Substitutions in a minibinder against a dioxygenase ferredoxin subunit

The target was the 3-phenylpropionate/cinnamic acid dioxygenase ferredoxin subunit from Planctomycetota: MEGYELVAKESEFEQDGRKEVIVDDVPVLLIKQDGKYYAIEDVCSHDGQPLTDGPIENCQITCPRHGAKFDLATGAALCMPATEGIPTYDIKIEAGEIWLCEN

The starting design was a helical minibinder of 92 residues: SRERERLRAILAELRRLRDALLAFRHDPGVAGEIRAIFRRLRALAGDSDDPLARELRRILAESGGDEEYFRDQRYLMRVFYLIREIKRRLAQ

Computed backbone of the complex, before any changes:
């Protein structure tokens, strides 16, 4: 599959959850929430630190240090202190495998 | 060039370090491997004046091989940062 990397199996996500994965040496957070998958770069655009443990609510992840919020689907910065969005990843699921490609 | 070959070798070891640090979260038995990678990275950095080699030496000195650093997410993010910067340099 051109440009896509295998990062997980669907069987790892029988429940909602998150997984740290790597795509082309970039830290990426793979998220299943309300039955849907999302993938974002695991780096807050405000302080360059991880989003890994940030609360997820309403299709948004909150940076645990300064409260910056990002939309999971688009990567858009939704409030200060973040002013720039974060990269997202296209997701393909085939034969129980989850594949990612940078958007 | 010789410096580009050095950067490629550092990149390979940084990828191994990243993977070992991630594995350490679930298998502390990789601590010896991490320390071996530190030794190889110190040798590759050497006395180079390259800014990335200097930053690498700084990162390695700060850890001191302390296993608490192996669990520190901020330390891992600095490893990701160096990987990105070396890849960018090599793409020029």
């Amino acid at each position: 599959m051109e440009g896509y990397e295998l990062v997980a199996k669907e069987s790892e996500f029988e429940q909602d959850g998150r997984k740290e994965v790597i795509v082309d040496d970039v830290p990426v957070l793979l998220i299943k929430q309300d039955g849907k998958y999302y993938a974002i770069e695991d780096v807050c655009s405000h302080d360059g630190q991880p989003l890994t443990d940030g609360p997820i609510e309403n299709c948004q992840i909150t940076c645990p240090r300064h409260g910056a919020k990002f939309d999971l689907a688009t990567g858009a910065a939704l409030c200060m202190p973040a002013t720039e969005g974060i990269p997202t990843y296209d997701i393909k699921i085939e034969a129980g495998e989850i594949w990612l490609c940078e958007n | 060039s010789r410096e580009r070959e050095r950067l490629r070798a550092i990149l390979a070891e940084l990828r191994r370090l990243r993977d070992a640090l991630l594995a350490f979260r679930h298998d502390p038995g990789v601590a010896g491997e991490i320390r071996a990678i530190f030794r190889r990275l110190r040798a590759l950095a050497g006395d180079s004046d390259d800014p990335l080699a200097r930053e690498l030496r700084r990162i390695l000195a700060e850890s001191g091989g302390d296993e608490e650093y192996f669990r520190d997410q901020r330390y891992l993010m600095r490893v990701f940062y160096l990987i990105r910067e070396i890849k960018r340099r090599l793409a020029q």

The site on the target combined strand residues (Glu20, Ile22, Pro27) with loop residues (Asp24, Asp25, Val43, Gln49, Pro50). From the binder's helix 1, Arg15 and Arg18 formed salt bridges with target Asp25, and Arg25 formed one with target Glu20. Along helix 5, Gln73, Arg74, Met77, Phe80 and Ile83 lay across the site, while Lys87 met the target's Asp24 and Asp25.

All structures and outcomes here were computed, not measured. Each step altered the incumbent, the best design so far, and was compared with it. Substitutions always refer to the binder.

1. Introducing R15K and R25H lowered predicted binding sharply. The binder's Arg15 had paired with target Asp25, and its Arg25 with target Glu20, but the variant could not be placed reliably. Lysine keeps the charge with less reach, and histidine is shorter and mostly neutral, so either could have weakened a salt bridge.

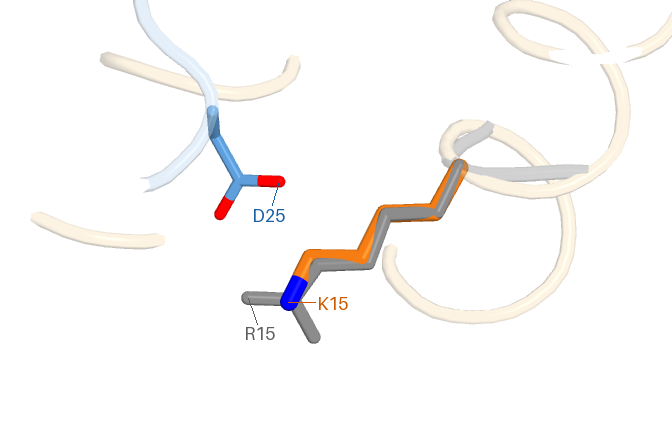
R15K near target Asp25, overlaid on the earlier pose, with the old side chain gray, the new one orange and target residues blue. Here and below, any dashes link polar atoms that lie close in one sampled model; the text counts only contacts that most of the models share.

2. Q73V with M77F gave a predicted gain in affinity. Val73 rested on target Pro50, as glutamine had. Met77 had touched the target's Val43 and Pro50, and Phe77 added Pro27, Asp42 and Gln49. A broad ring plausibly covered this partly nonpolar patch better, although valine may have contributed. The variant became the incumbent despite losing binder Arg25's salt bridge.

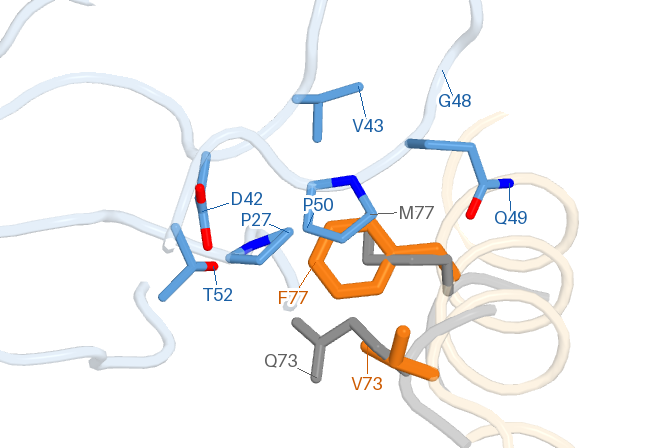
M77F and Q73V with target Pro27, Asp42, Val43, Gln49 and Pro50.

3. The A20G, K87R variant was expected to bind on par with the incumbent. Binder position 20 had no lasting target contact in either form. Arg87 reproduced lysine's salt bridges to the target's Asp24 and Asp25 and its hydrogen bond to the Asp24 backbone, suggesting that either long cation suited this acidic loop. Neither substitution was kept.

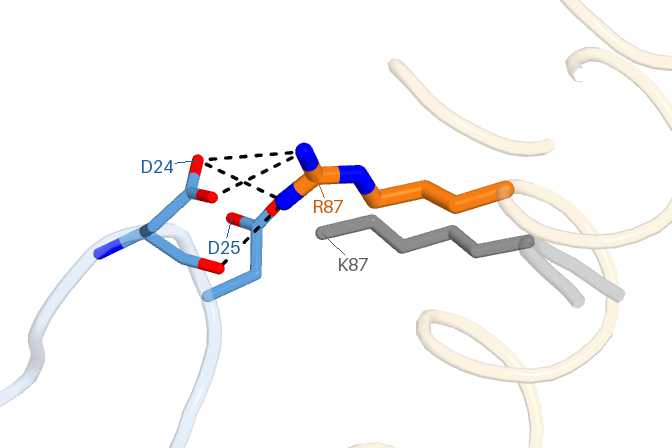
K87R beside target Asp24 and Asp25.

4. R8E and L56A made the binder less sticky toward the target in the model. Neither position engaged the target before or after. Elsewhere, binder Phe77 lost target Gln49, binder Leu22 reached target Ile22, and binder Arg25 regained its salt bridge. These shifts did not clearly explain the loss, though added negative charge might be unfavorable against an acidic target.

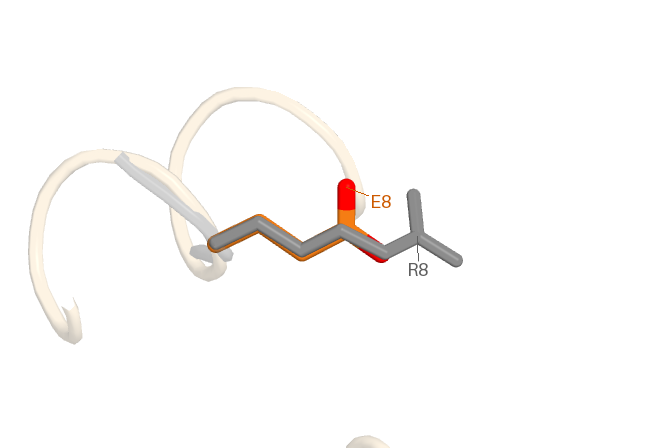
R8E, with the old binder overlaid on the new pose and no target residue close enough to draw.

5. Carrying F77M and K87H, the binder was predicted to bind far worse than the incumbent. No dependable pose emerged. The pair removed both the ring over the target's Pro27, Val43 and Pro50 and the full positive charge beside its Asp24 and Asp25, so the two costs could not be separated.

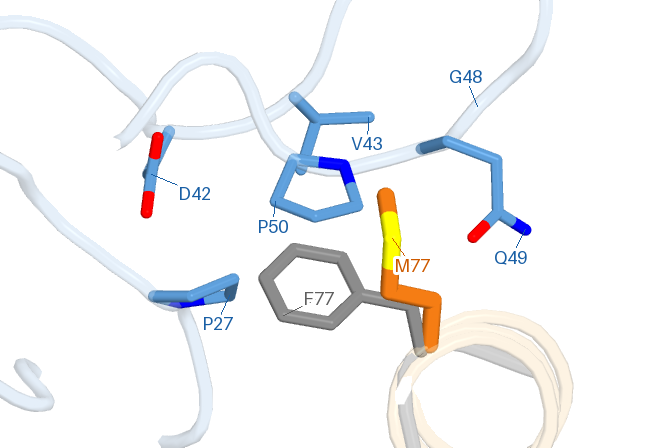
F77M overlaid on the earlier pose, near target Pro27, Val43 and Pro50.

6. Introducing V73R and F77M reduced computed binding. Arg73 kept valine's contact with target Pro50, reached Thr52, and formed salt bridges with the target's Glu20 and Asp53. Met77 held target Pro27, Val43 and Pro50 but gave up Asp42 and Gln49. The new charge pairs apparently did not repay the lost ring, perhaps because exposed salt bridges compete with water.

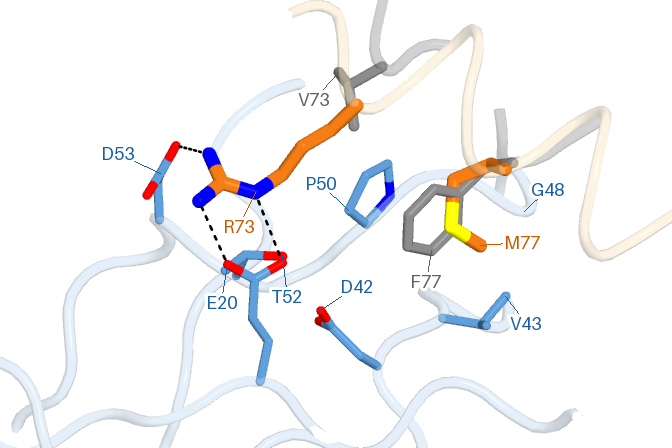
F77M and V73R with target Glu20, Val43, Pro50, Thr52 and Asp53.

7. F77M with F80W brought a large predicted loss of affinity. Binder Phe80 had lain against the target's Ile22 and Pro27, the latter shared with Phe77. The variant's position was too uncertain to read contacts from. Tryptophan may have been too bulky for that strand surface, but the neighboring ring was removed as well.

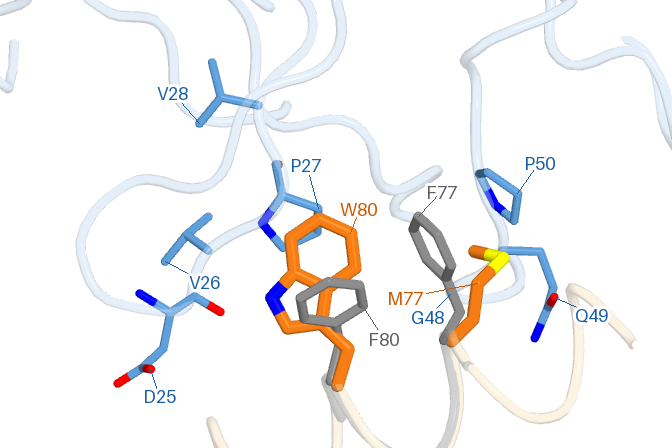
F77M and F80W overlaid on the earlier pose, near target Asp25, Pro27 and Pro50.

8. The V73W, K87Y variant was expected to bind much more weakly than the incumbent. The model found no convincing arrangement for it. Tryptophan put a large ring where a compact valine had met target Pro50, and tyrosine could not replace lysine's salt bridges to target Asp24 and Asp25. Crowding, lost charge or both could have been responsible.

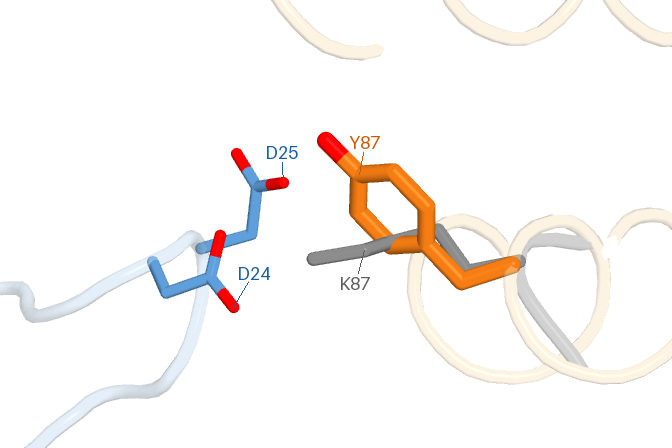
K87Y overlaid on the earlier pose, beside target Asp24 and Asp25.

9. R74K and F80W left the modelled binder far less sticky. Binder Arg74 had leaned on target Gln49, and Phe80 on target Ile22 and Pro27; the new contacts could not be established. Tryptophan at 80 had now accompanied two large losses, here with Phe77 intact and a conservative partner, which made it the likelier culprit without isolating it.

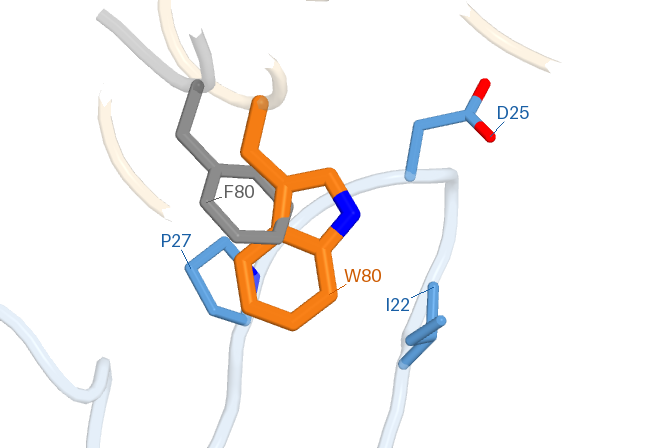
F80W with target Ile22, Asp25 and Pro27.

10. With F77M and I83L, the binder bound worse than the incumbent in the prediction. Met77 retained the target's Val43, Gln49 and Pro50 but lost Pro27 and Asp42. Ile83 had touched target Asp25, whereas leucine, which branches farther from the backbone, made no persistent contact. Both changes thinned the packing, which probably outweighed the return of binder Arg25's salt bridge.

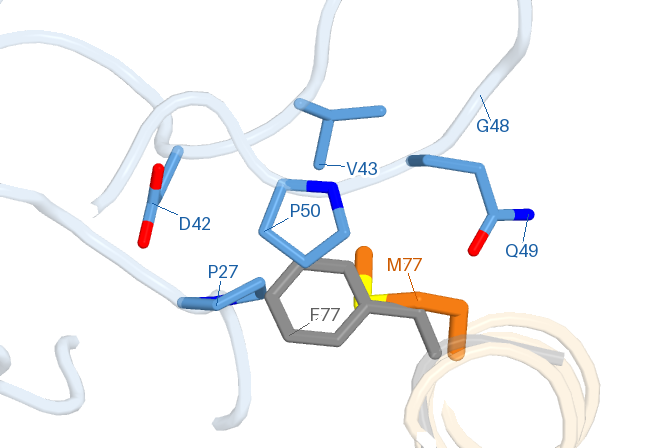
F77M with target Pro27, Asp42, Val43, Gln49 and Pro50.

11. Introducing F77Y and F80M cut predicted binding steeply. Both phenylalanines around target Pro27 were replaced, and no trustworthy pose remained. Tyrosine's hydroxyl may have been hard to accommodate in the patch that Phe77 had covered, while flexible methionine offered no flat face to target Ile22 and Pro27.

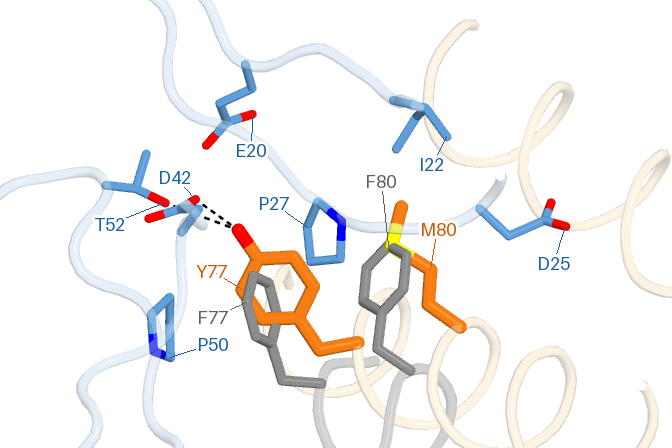
F77Y and F80M with target Ile22, Pro27, Asp42 and Pro50.

12. R74N with F77V produced a large drop in computed affinity. The complex was poorly defined. Both side chains became shorter, so asparagine may have fallen short of target Gln49, and valine could hardly have spanned the target's Pro27, Val43 and Pro50 as phenylalanine had. Being hydrophobic was probably not sufficient at position 77.

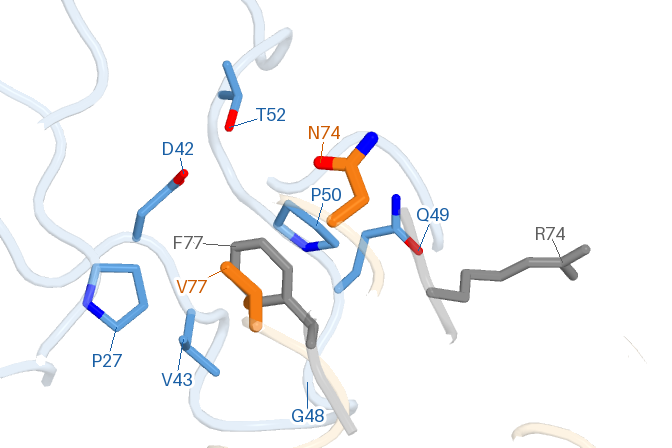
F77V and R74N with target Pro27, Val43, Gln49 and Pro50.

13. The R15L, F77Y variant was predicted to bind far more weakly than the incumbent. It had no credible placement on the target. Leucine could not maintain Arg15's salt bridge to target Asp25, and tyrosine again added a polar group to the ring at 77. Both tyrosine variants had fared badly, but each also altered another interface residue.

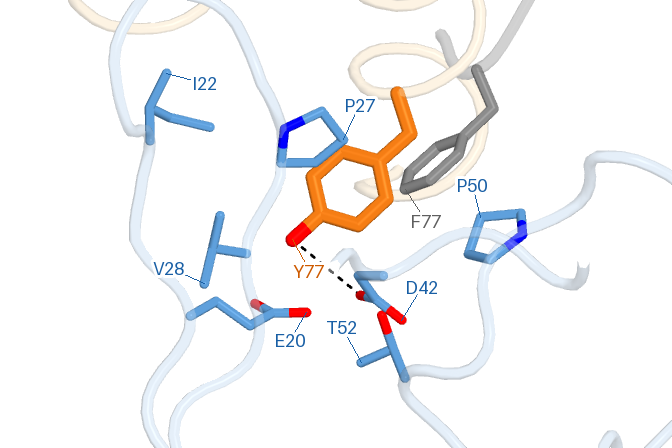
F77Y with target Pro27, Asp42 and Pro50.

14. R18Y and K87V rendered the binder much less sticky, by prediction. Binder Arg18 and Lys87 had converged on target Asp25 from separate helices, with Lys87 also holding Asp24. New contacts could not be assigned, but neither replacement was charged, so the acidic loop presumably lost two of its three cationic partners.

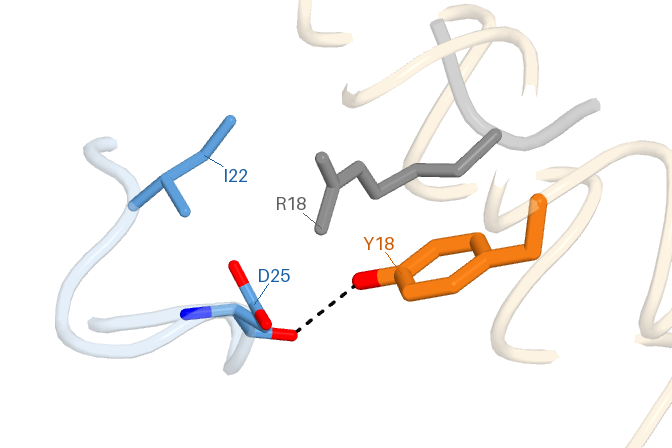
R18Y beside target Ile22 and Asp25.

15. Carrying R18L and R78I, the binder was expected to bind far worse than the incumbent. Leu18 lay against target Ile22 instead of pairing with Asp25, and Ile78 lost arginine's faint contact with target Gln49. Binder Lys87 also released target Asp24, and Phe77 left Gln49. Binder Leu22 gained the target's Val21 and Ile22, and Arg25 regained its salt bridge, but these apparently could not offset the lost charges.

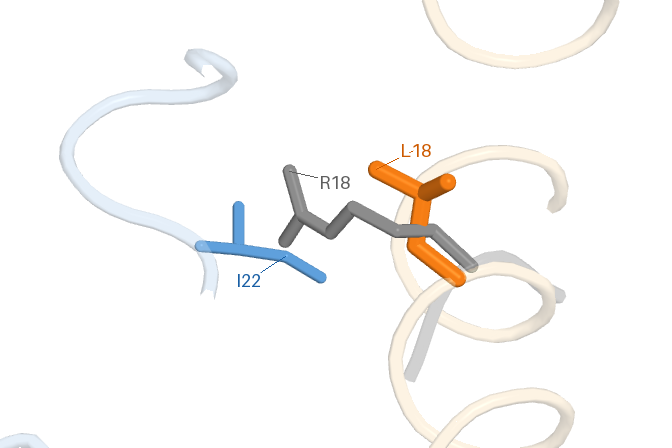
R18L near target Ile22, with the old binder overlaid on the new pose.

16. Introducing A20G and L76Y raised predicted binding. Gly20 stayed off the target, while Tyr76 grazed the target's Glu20 and Ile22, which leucine had not engaged. Binder Leu22 and Arg25 gained target Glu20, and Val73 reached target Thr52, although Phe77 lost Gln49 and Lys87 lost its bonds to Asp24. Since A20G had been part of the neutral step 3, tyrosine was the likelier contributor, perhaps by settling the binder against the strand. Both substitutions were carried forward.

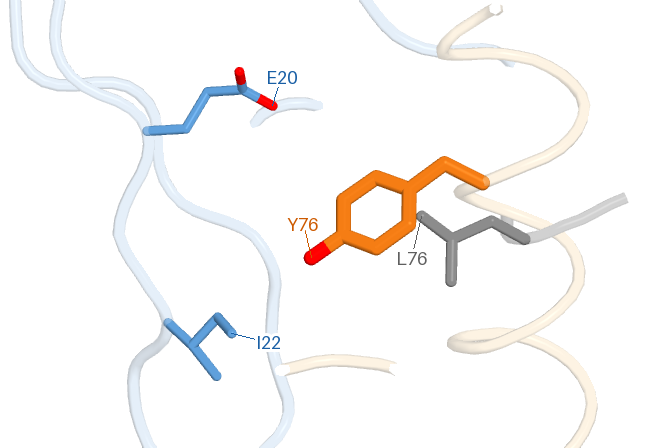
L76Y beside target Glu20 and Ile22.

17. L22Y with F77N led to a large predicted loss of affinity. Binder Leu22 had rested on the target's Glu20 and Ile22, and Phe77 on its Pro27, Asp42, Val43 and Pro50. The variant's pose was unresolved. Small, polar asparagine was probably a poor cover for that patch, and tyrosine may have crowded the strand.

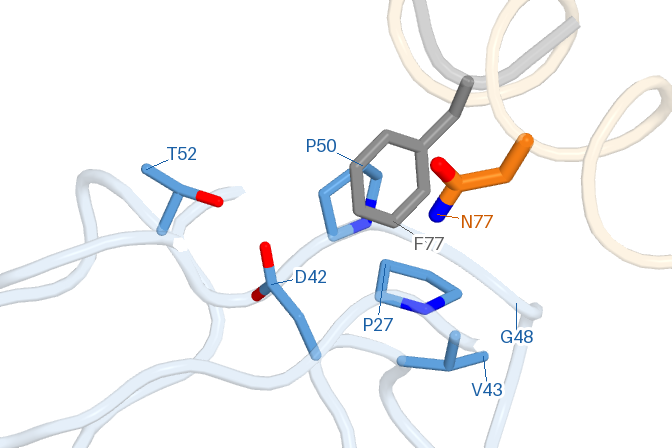
F77N with target Pro27, Asp42, Val43 and Pro50.

18. The L56A, V79I variant was expected to bind more strongly than the incumbent. Neither position 56 in helix 3 nor 79 in helix 5 held a target contact before or after, but binder Tyr81 gained a hydrogen bond to the backbone of target Gly48. Repacking within the binder may have adjusted helix 5. L56A had also featured in the loss at step 4, so it could not be called helpful in itself. Both substitutions were kept.

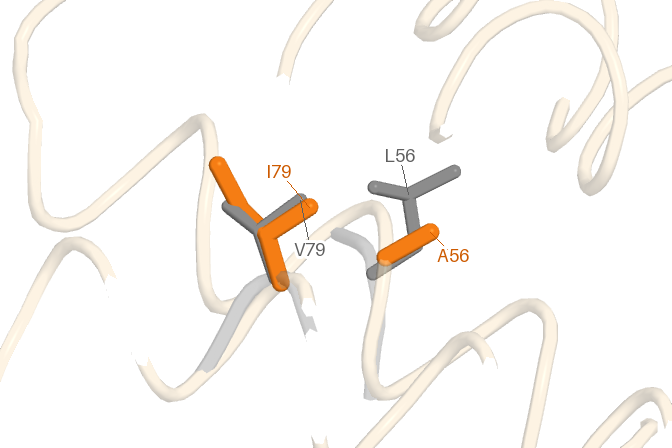
L56A and V79I, with no target residue close enough to draw.

The best design overall came from step 18 and carried A20G, L56A, Q73V, L76Y, M77F and V79I. It had a confidently modelled interface and was predicted to bind far better than the starting design.

Its sequence was: SRERERLRAILAELRRLRDGLLAFRHDPGVAGEIRAIFRRLRALAGDSDDPLAREARRILAESGGDEEYFRDVRYYFRIFYLIREIKRRLAQ

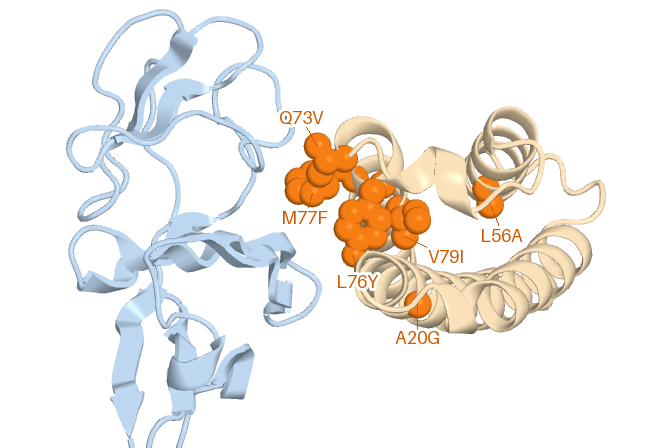
The final complex, with the target pale blue, the binder pale orange and side chains that differ from the start as orange spheres.

The predictions favored a binder with close packing along helix 5 and positive charge around the target's acidic loop. Phenylalanine was preferred at binder position 77, over target Pro27, Asp42, Val43 and Pro50, and at 80, against target Ile22, Asp25, Val26 and Pro27. Around them sat compact Val73 on target Pro50 and Thr52, Arg74 on Pro50, Ile83 on Asp25 and Leu22 on Ile22. Tyrosines at 76 and 81 served the edges, the latter bonding to the target's Gly48 backbone.

Target Asp25 was best met by long cations: the binder's Arg15, Arg18 and either lysine or arginine at 87. The salt bridge from binder Arg25 to target Glu20 appeared in better and worse designs alike, making it a poor guide. Because substitutions came in pairs, individual effects remained inferences, but the predictions argued against removing charge around target Asp25, putting smaller or more polar residues at binder position 77, and replacing Phe80 with tryptophan or methionine.